# RidA family protein (Alphaproteobacteria): antibody Fv mutants

The target is a RidA family protein from Alphaproteobacteria, and the binder is an antibody Fv with a heavy chain (HC) and a light chain (LC).

Target sequence: MADNGVKILDPDGAFKPTGTWSLGTRAGDFVFVAGMRGLDPKTNLLVEGVEARITQAFLNMQLIAKSEGATLQDAVRLVVYVTDMDLYRGVTNQVQEKLWDGGPFPPRTILEVAGLNQEDFFEVEGTFYAPQ

Starting binder, the first baseline: VH: EVQLVESGGGLVQPDGSLRLSCAVSGYTLAGGRYSNWIRQAPGKGLEWVASVDRDGNAYYNPSVKGRITISRDDSKNTFYLQMNSLRAEDTAVYYCARYASEEDDEPQLVWGQGTLVTVSS VL: DIQLTQSPSSLSASVGDRVTITCRASQSNKKPGFIIRNWYQQKPGKAPKLLIYAASLLVSGVPSRFSGSGSGTDFTLTISSLQPEDFATYYCQQRLSYLWTFGQGTKVEIK

A model of the two together, with the target as the first chain:
Amino acid sequence: MADNGVKILDPDGAFKPTGTWSLGTRAGDFVFVAGMRGLDPKTNLLVEGVEARITQAFLNMQLIAKSEGATLQDAVRLVVYVTDMDLYRGVTNQVQEKLWDGGPFPPRTILEVAGLNQEDFFEVEGTFYAPQ
Amino acid sequence: EVQLVESGGGLVQPDGSLRLSCAVSGYTLAGGRYSNWIRQAPGKGLEWVASVDRDGNAYYNPSVKGRITISRDDSKNTFYLQMNSLRAEDTAVYYCARYASEEDDEPQLVWGQGTLVTVSS
Amino acid sequence: DIQLTQSPSSLSASVGDRVTITCRASQSNKKPGFIIRNWYQQKPGKAPKLLIYAASLLVSGVPSRFSGSGSGTDFTLTISSLQPEDFATYYCQQRLSYLWTFGQGTKVEIK
Repeated sequence: MADNGVKILDPDGAFKPTGTWSLGTRAGDFVFVAGMRGLDPKTNLLVEGVEARITQAFLNMQLIAKSEGATLQDAVRLVVYVTDMDLYRGVTNQVQEKLWDGGPFPPRTILEVAGLNQEDFFEVEGTFYAPQ
Repeated sequence: EVQLVESGGGLVQPDGSLRLSCAVSGYTLAGGRYSNWIRQAPGKGLEWVASVDRDGNAYYNPSVKGRITISRDDSKNTFYLQMNSLRAEDTAVYYCARYASEEDDEPQLVWGQGTLVTVSS
Repeated sequence: DIQLTQSPSSLSASVGDRVTITCRASQSNKKPGFIIRNWYQQKPGKAPKLLIYAASLLVSGVPSRFSGSGSGTDFTLTISSLQPEDFATYYCQQRLSYLWTFGQGTKVEIK
């Protein structure tokens, strides 16, 4: 744990950051997960299919949260980034329905952005309640 | 409730011009990503004609490029299809349409009632 | 330009039949994970109705006998047990950014 009470997370089985960012941090009872895209953690390639890629992005976020004892159901905040609200928000909503088993759902901001890395269309970040 | 209402169709001679309007209610054009025109010739399938985005960029089916202009007026919550040099193959019902997802809803596809354009000599 | 070709262009079927309509894109897209694949039903004199979006997601209120599947260049609409109200023309569509691409339609008629 850093001197300021922030623990950098680098769980086994996650992909490695390629720049000036960490996969997540813990501060007290909360875990903060970096923006996740729909990369297959085994191949490091983007999953094909809109629904499948969005699902994988949430699962990548959960992989980081699970390293600290939390699951998607422990999310207290989501931010979702899409490049086209008309095309991708509805699919995102259906993926969340499945992954949260119909609810309850965490607070969420969803916004439309001009672009994402590698010209991708979806990214999600989350904060989790994970008391130890 | 989202509604789109087309107007401006009618009978026109070849090489003539016509301006179609789509009046929108239930949302603002500035808030929508794309405003779209789709047409359907009698007894034929659906064909995308043109779209305009919220920044005013216009996109066209190659089959109509150079003869058709899409535009919008956010103050009237209305978008337009200006059709010039009309040909017989432009005879169709013209629909305005919105494919959009509201907050917690699945995608909604809302069409207007359509306006008939007939090009005949 | 990418064209969508539906198979068959028309069919005759009886109430209770299983119906499958296939849509094929003329070429693979550069970014296949971005493409939204939809199915529409259109009855005479009416605007098209969205049945399925994103290849397999069923619109609320659409009967569960409708299903969609597929990836890559091919995707399908299946009606597991045709009902009298299902006699209509069906269109496949793909969306990418501003672009709307429609198949030519498949007319489903009563035998």

The structures and the rankings below were all computed; no affinity was measured. Residues are numbered sequentially along each chain.

## LC L57V and L96I

This mutant carried two LC mutations: L to V at position 57, in CDR-L2, and L to I at position 96, in CDR-L3. It was predicted to weaken binding greatly, so the baseline stayed as it was. In the baseline, LC L57 packed against target V91 and Q94, while LC L96 only grazed target L87. The mutant could not be placed reliably on the target, so its contacts could not be compared. Valine is shorter than leucine and may have filled the space near V91 less well, but the two mutations were not separated.

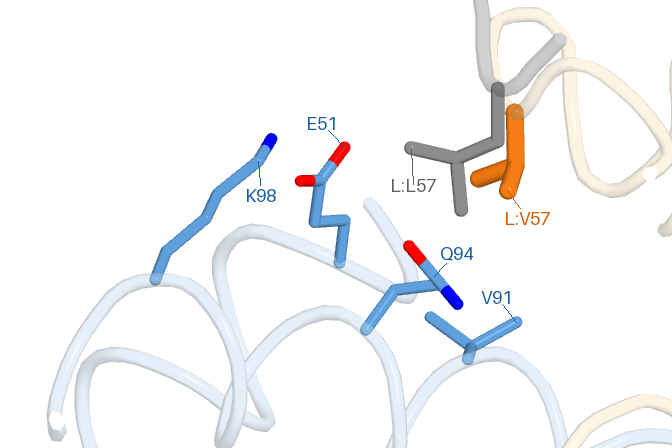
In this close-up of LC L57V, laid onto the baseline's pose, the old side chain is gray, the new one orange and target residues E51, V91, Q94 and K98 blue. Throughout, dashed lines are the polar contacts of just the one model drawn; the text counts only contacts that most of the models share.

## LC F34A

Here F was changed to A at LC position 34, in CDR-L1. The mutant was a better predicted binder than the baseline and replaced it. LC F34 had packed against target E119, D120 and F121, and its backbone had hydrogen-bonded to target Y88. A34 kept the backbone bond and the contact with F121 but gave up those with E119 and D120. A likely reason is that a large, greasy ring gained little from lying beside two acidic residues.

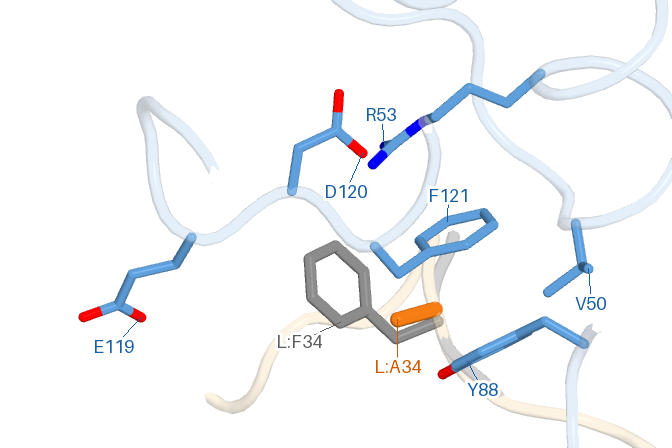
This close-up shows LC F34A with target residues V50, R53, Y88, E119, D120 and F121.

## LC R95Y

The next mutation was R to Y at LC position 95, in CDR-L3. The mutant scored far below the baseline, which was kept. LC R95 had lain against target L87, and with tyrosine there the model no longer settled on a trustworthy interface. The swap removed a positive charge and a flexible chain, but a contact with a hydrophobic leucine does not explain why that should cost so much.

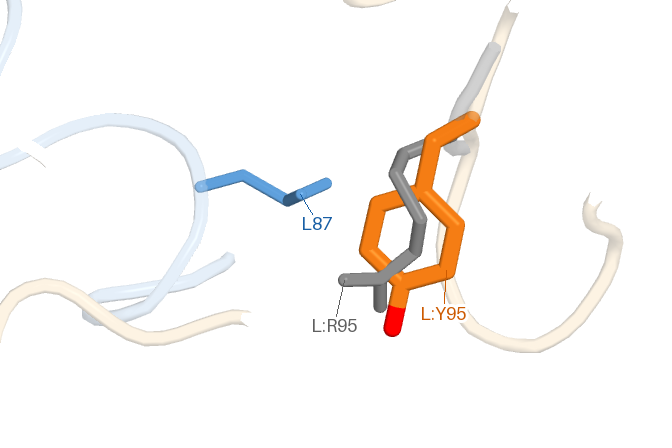
This close-up shows LC R95Y with target residue L87.

## HC S101D

In HC CDR-H3, S was changed to D at position 101. This was predicted to impair binding severely, and the baseline did not change. The backbone of HC S101 had hydrogen-bonded to target R89, and its side chain to the backbone of target G90. No dependable placement was found for the mutant. Aspartate is larger than serine and charged, so it may not have fitted where the small hydroxyl had been, even with the positive R89 nearby.

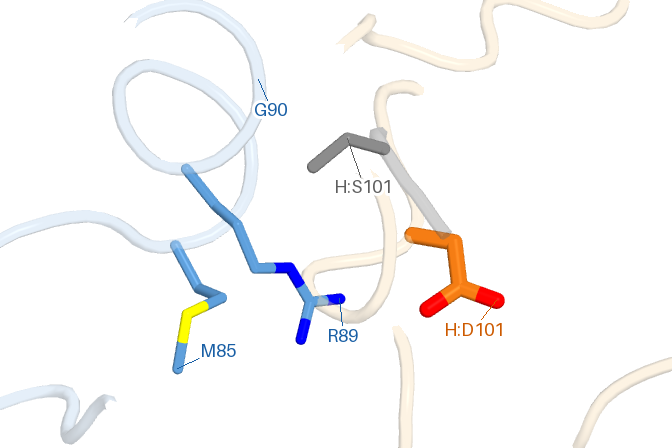
This close-up shows HC S101D, laid onto the baseline's pose, with target residues M85, R89 and G90.

## LC I35L

This mutant changed I to L at LC position 35, in CDR-L1. Its predicted binding was about the same as the baseline's, and it was not carried forward. LC I35 had only brushed target V50, and L35 did the same. The two side chains are equally greasy and similar in size, which probably explains the small effect at the edge of the interface.

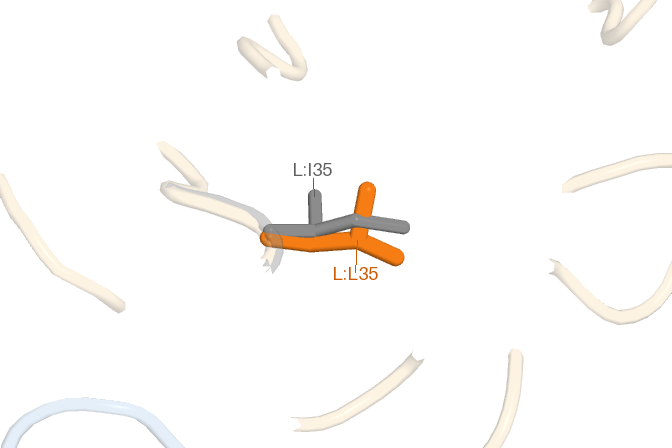
This close-up shows LC I35L, with no target residue close enough to be drawn.

## HC D105P

At HC position 105, in CDR-H3, D was replaced by P. The mutant was a far poorer predicted binder, and the baseline stood. HC D105 had used its backbone to hydrogen-bond to target N93. The mutant had no reliable predicted placement. Proline lacks a backbone N–H and stiffens the chain, so it probably disturbed the loop or its backbone bonding.

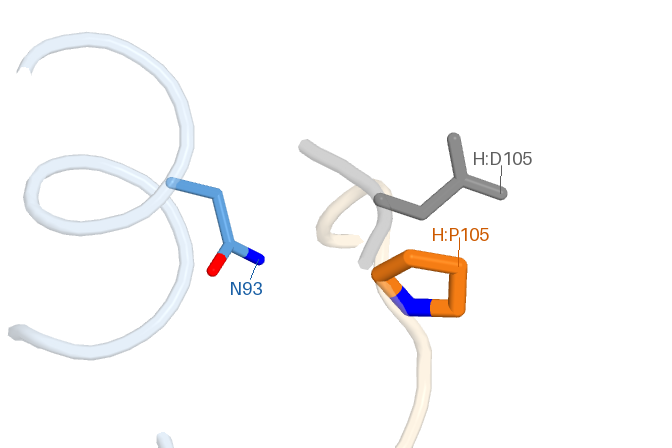
This close-up shows HC D105P, laid onto the baseline's pose, with target residue N93.

## HC R33A

The mutation was R to A at HC position 33, in CDR-H1. It was predicted to weaken binding greatly, leaving the baseline in place. The side chain of HC R33 had formed salt bridges with target D84 and E112 and a hydrogen bond to the backbone of target T83. Alanine can make none of these, and the model could not position the mutant with confidence. The loss of a positive charge facing two acidic residues is the likely cause.

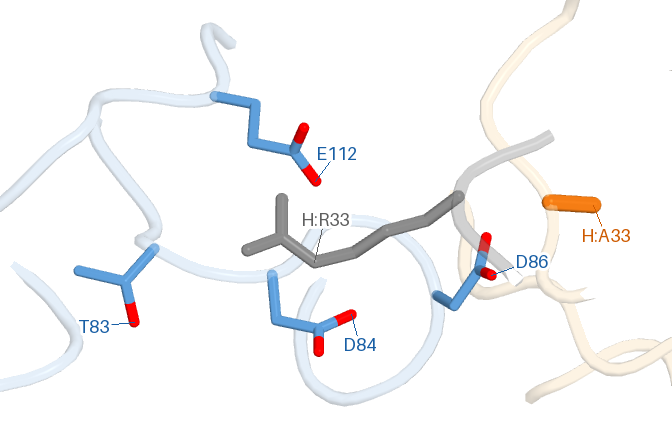
This close-up shows HC R33A, laid onto the baseline's pose, with target residues T83, D84, D86 and E112.

## HC Y99H and LC Y53R

Two mutations were combined: Y to H at HC position 99, in CDR-H3, and Y to R at LC position 53, in the framework beside CDR-L2. The pair scored far below the baseline and was dropped. HC Y99 had packed against target D86 and L87, and LC Y53 against target V91. The mutant's interface could not be modelled reliably. Both changes put a more polar side chain beside a hydrophobic target residue, which may have hurt, but the share of each is unknown.

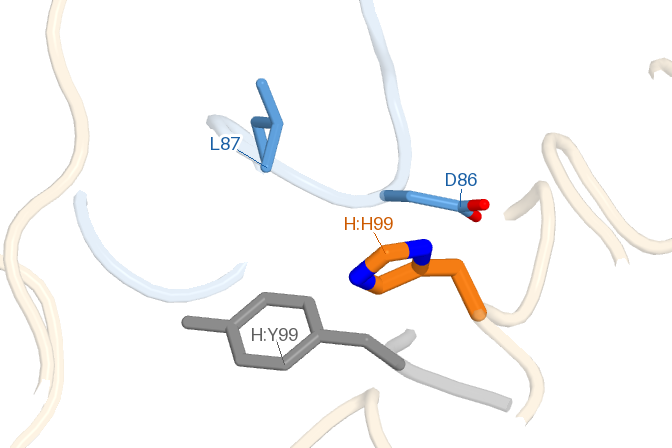
This close-up shows HC Y99H, laid onto the baseline's pose, with target residues D86 and L87.

## LC G33A

G was changed to A at LC position 33, in CDR-L1. Predicted binding stayed about level, and the baseline was retained. The backbone of LC G33 had hydrogen-bonded to target E48; in the mutant, A33 packed against E48 instead. One methyl group is a small addition, and the site apparently had room for it.

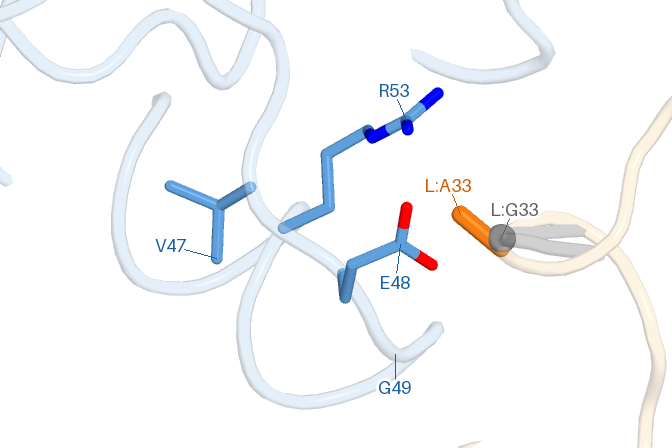
This close-up shows LC G33A with target residues V47, E48, G49 and R53.

## LC R37Y and V59Q

This mutant combined R to Y at LC position 37, in CDR-L1, with V to Q at LC position 59, in CDR-L2. It was predicted to strengthen binding and became the new baseline. Neither position held a steady contact with the target before or after, and the backbone bond from LC G33 to target E48 was lost. The contacts therefore do not explain the gain. An indirect effect on the shape of the light chain is possible, and either mutation could be responsible.

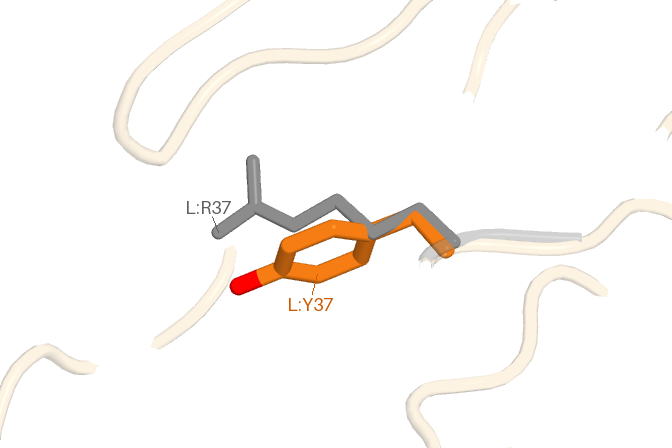
This close-up shows LC R37Y, with no target residue close enough to be drawn.

## LC G33E and A34V

Two neighbouring CDR-L1 residues changed together: G to E at LC position 33 and A to V at LC position 34. The mutant was a poorer predicted binder, so the baseline remained. LC G33 had lightly touched target G49, V50, R53 and F121. E33 formed a salt bridge with target R53 but also pressed against target E48. V34 kept the backbone bond to target Y88 and the packing on F121. Repulsion between E33 and the acidic E48 may have outweighed the new salt bridge, though V34 could also have contributed.

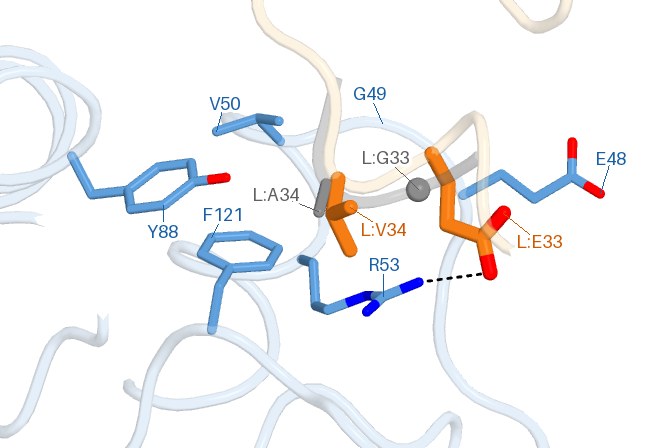
This close-up shows LC G33E and A34V with target residues E48, G49, V50, R53, Y88 and F121.

## LC A34V, I36L and L57F

Three LC mutations were made at once: A to V at position 34 and I to L at position 36, both in CDR-L1, and L to F at position 57, in CDR-L2. Predicted binding was greatly impaired, and the baseline was unchanged. Yet all three positions kept their target partners: Y88 and F121 for residue 34; V50, L87 and Y88 for residue 36; E51, V91 and Q94 for residue 57. HC D105 even gained a salt bridge with target R108, and LC Y53 packed on target G90. The contacts do not account for the drop.

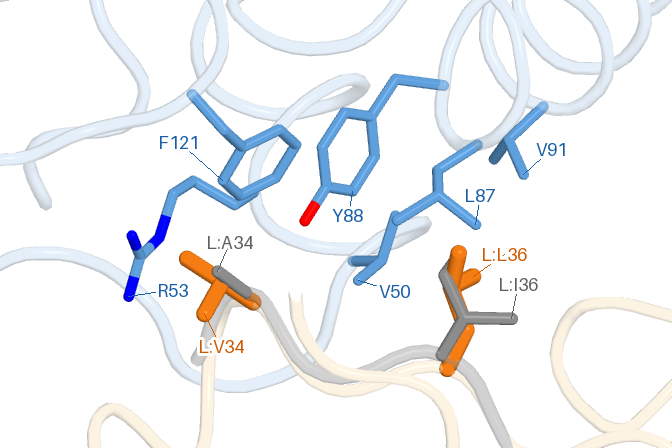
This close-up shows LC A34V and I36L with target residues V50, R53, L87, Y88, V91 and F121.

## HC Y99T and LC L57I

This mutant joined Y to T at HC position 99 with L to I at LC position 57. It scored far below the baseline and was not kept. HC Y99 had packed against target L87, and LC L57 against target E51, V91 and Q94. No convincing placement emerged for the mutant. Threonine has no aromatic ring to cover L87, a plausible part of the loss, but the effect of L57I cannot be separated from it.

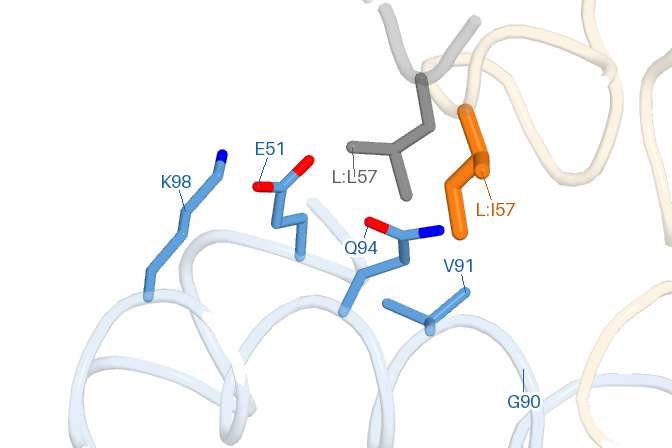
This close-up shows LC L57I with target residues E51, G90, V91, Q94 and K98.

## HC Y99H and P107N, LC L57S

Three mutations came together: Y to H at position 99 and P to N at position 107, both in HC CDR-H3, and L to S at LC position 57. The mutant was a far poorer predicted binder, and the baseline held. HC P107 had packed against target G90; the other two residues had covered L87 and the E51, V91 and Q94 surface. The mutant's own interface stayed unresolved. All three changes made the binder more polar where it met the target, which probably cost packing, but no single one can be blamed.

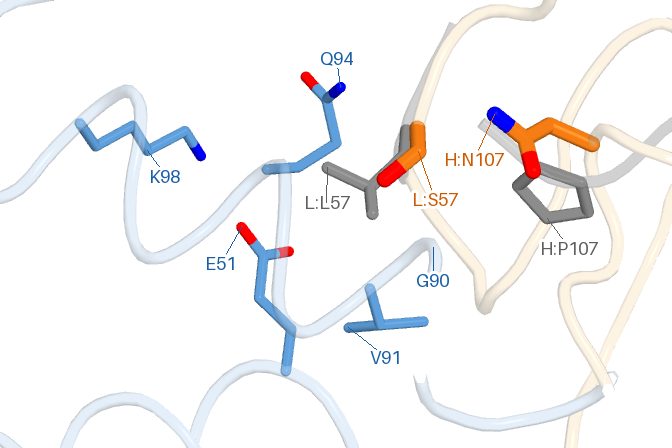
This close-up shows HC P107N and LC L57S, laid onto the baseline's pose, with target residues E51, G90, V91, Q94 and K98.

## HC D105F

D was changed to F at HC position 105. The mutant was predicted to bind about as well as the baseline, which was kept. HC D105 had only skimmed target G90 and N93, whereas the backbone of F105 hydrogen-bonded to target Q94. The aspartate side chain was apparently not essential here.

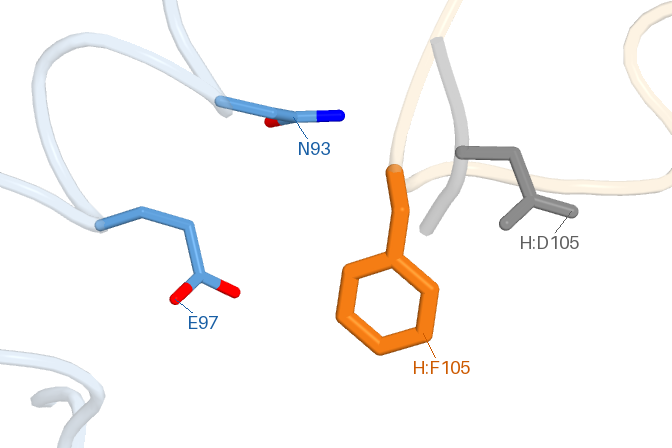
This close-up shows HC D105F with target residues N93 and E97.

## HC T28S, R33K and E103R

Three HC mutations were combined: T to S at position 28 and R to K at position 33, both in CDR-H1, and E to R at position 103, in CDR-H3. The mutant was predicted to improve binding and became the baseline. K33 kept the salt bridge with target E112 but lost the one with D84. Its side chain also hydrogen-bonded to the backbone of target T83, and its backbone to target D86. HC E103 had made a backbone bond to target N93, which R103 did not. Position 28 touched nothing steadily, and HC P107 now packed on target R89. Lysine preserved the positive charge facing E112, but the gain cannot be assigned to any one mutation.

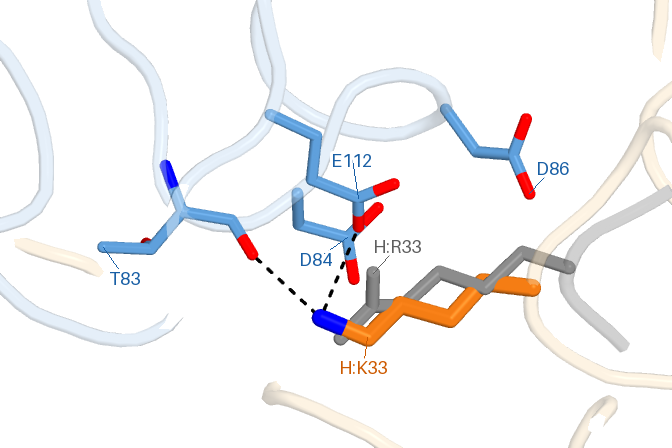
This close-up shows HC R33K with target residues T83, D84, D86 and E112.

## The final design

This last mutant was the best overall, predicted to bind far better than the starting design, with moderate confidence in its modelled interface. It carried LC F34A, R37Y and V59Q and HC T28S, R33K and E103R.

Final binder: VH: EVQLVESGGGLVQPDGSLRLSCAVSGYSLAGGKYSNWIRQAPGKGLEWVASVDRDGNAYYNPSVKGRITISRDDSKNTFYLQMNSLRAEDTAVYYCARYASERDDEPQLVWGQGTLVTVSS VL: DIQLTQSPSSLSASVGDRVTITCRASQSNKKPGAIIYNWYQQKPGKAPKLLIYAASLLQSGVPSRFSGSGSGTDFTLTISSLQPEDFATYYCQQRLSYLWTFGQGTKVEIK

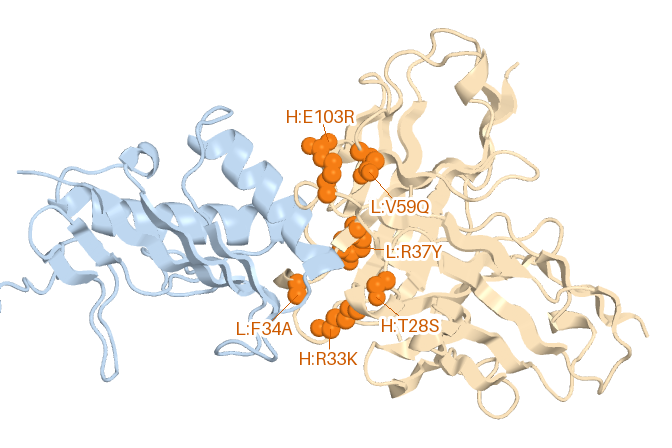
The whole final complex is shown with the target in pale blue, the binder in pale orange and the side chains that differ from the start as orange spheres.

## What this target wants from a binder

The predictions favor a positive charge at HC position 33, facing target E112 and D84. Arginine and lysine both served there, while alanine alone was heavily penalized. HC R54, which also paired with E112, was never varied.

Around target L87 and V91 they favor keeping HC Y99, LC L57 and LC Y53. Every replacement tried at these positions was predicted to be far worse, but always in company, so the need for each is likely rather than shown. LC R95 should also stay, since tyrosine alone did badly there.

In CDR-H3, a small serine at HC position 101 is favored over aspartate. HC position 105 tolerated phenylalanine but not proline, so the backbone seems to matter more than the side chain.

In CDR-L1, LC position 34 favors alanine over phenylalanine; valine appeared only in losing combinations. LC position 33 accepts glycine or alanine, and glutamate beside target E48 is doubtful. Finally, LC R37Y with V59Q shows that positions away from the target can matter to the prediction, for reasons the contacts do not reveal.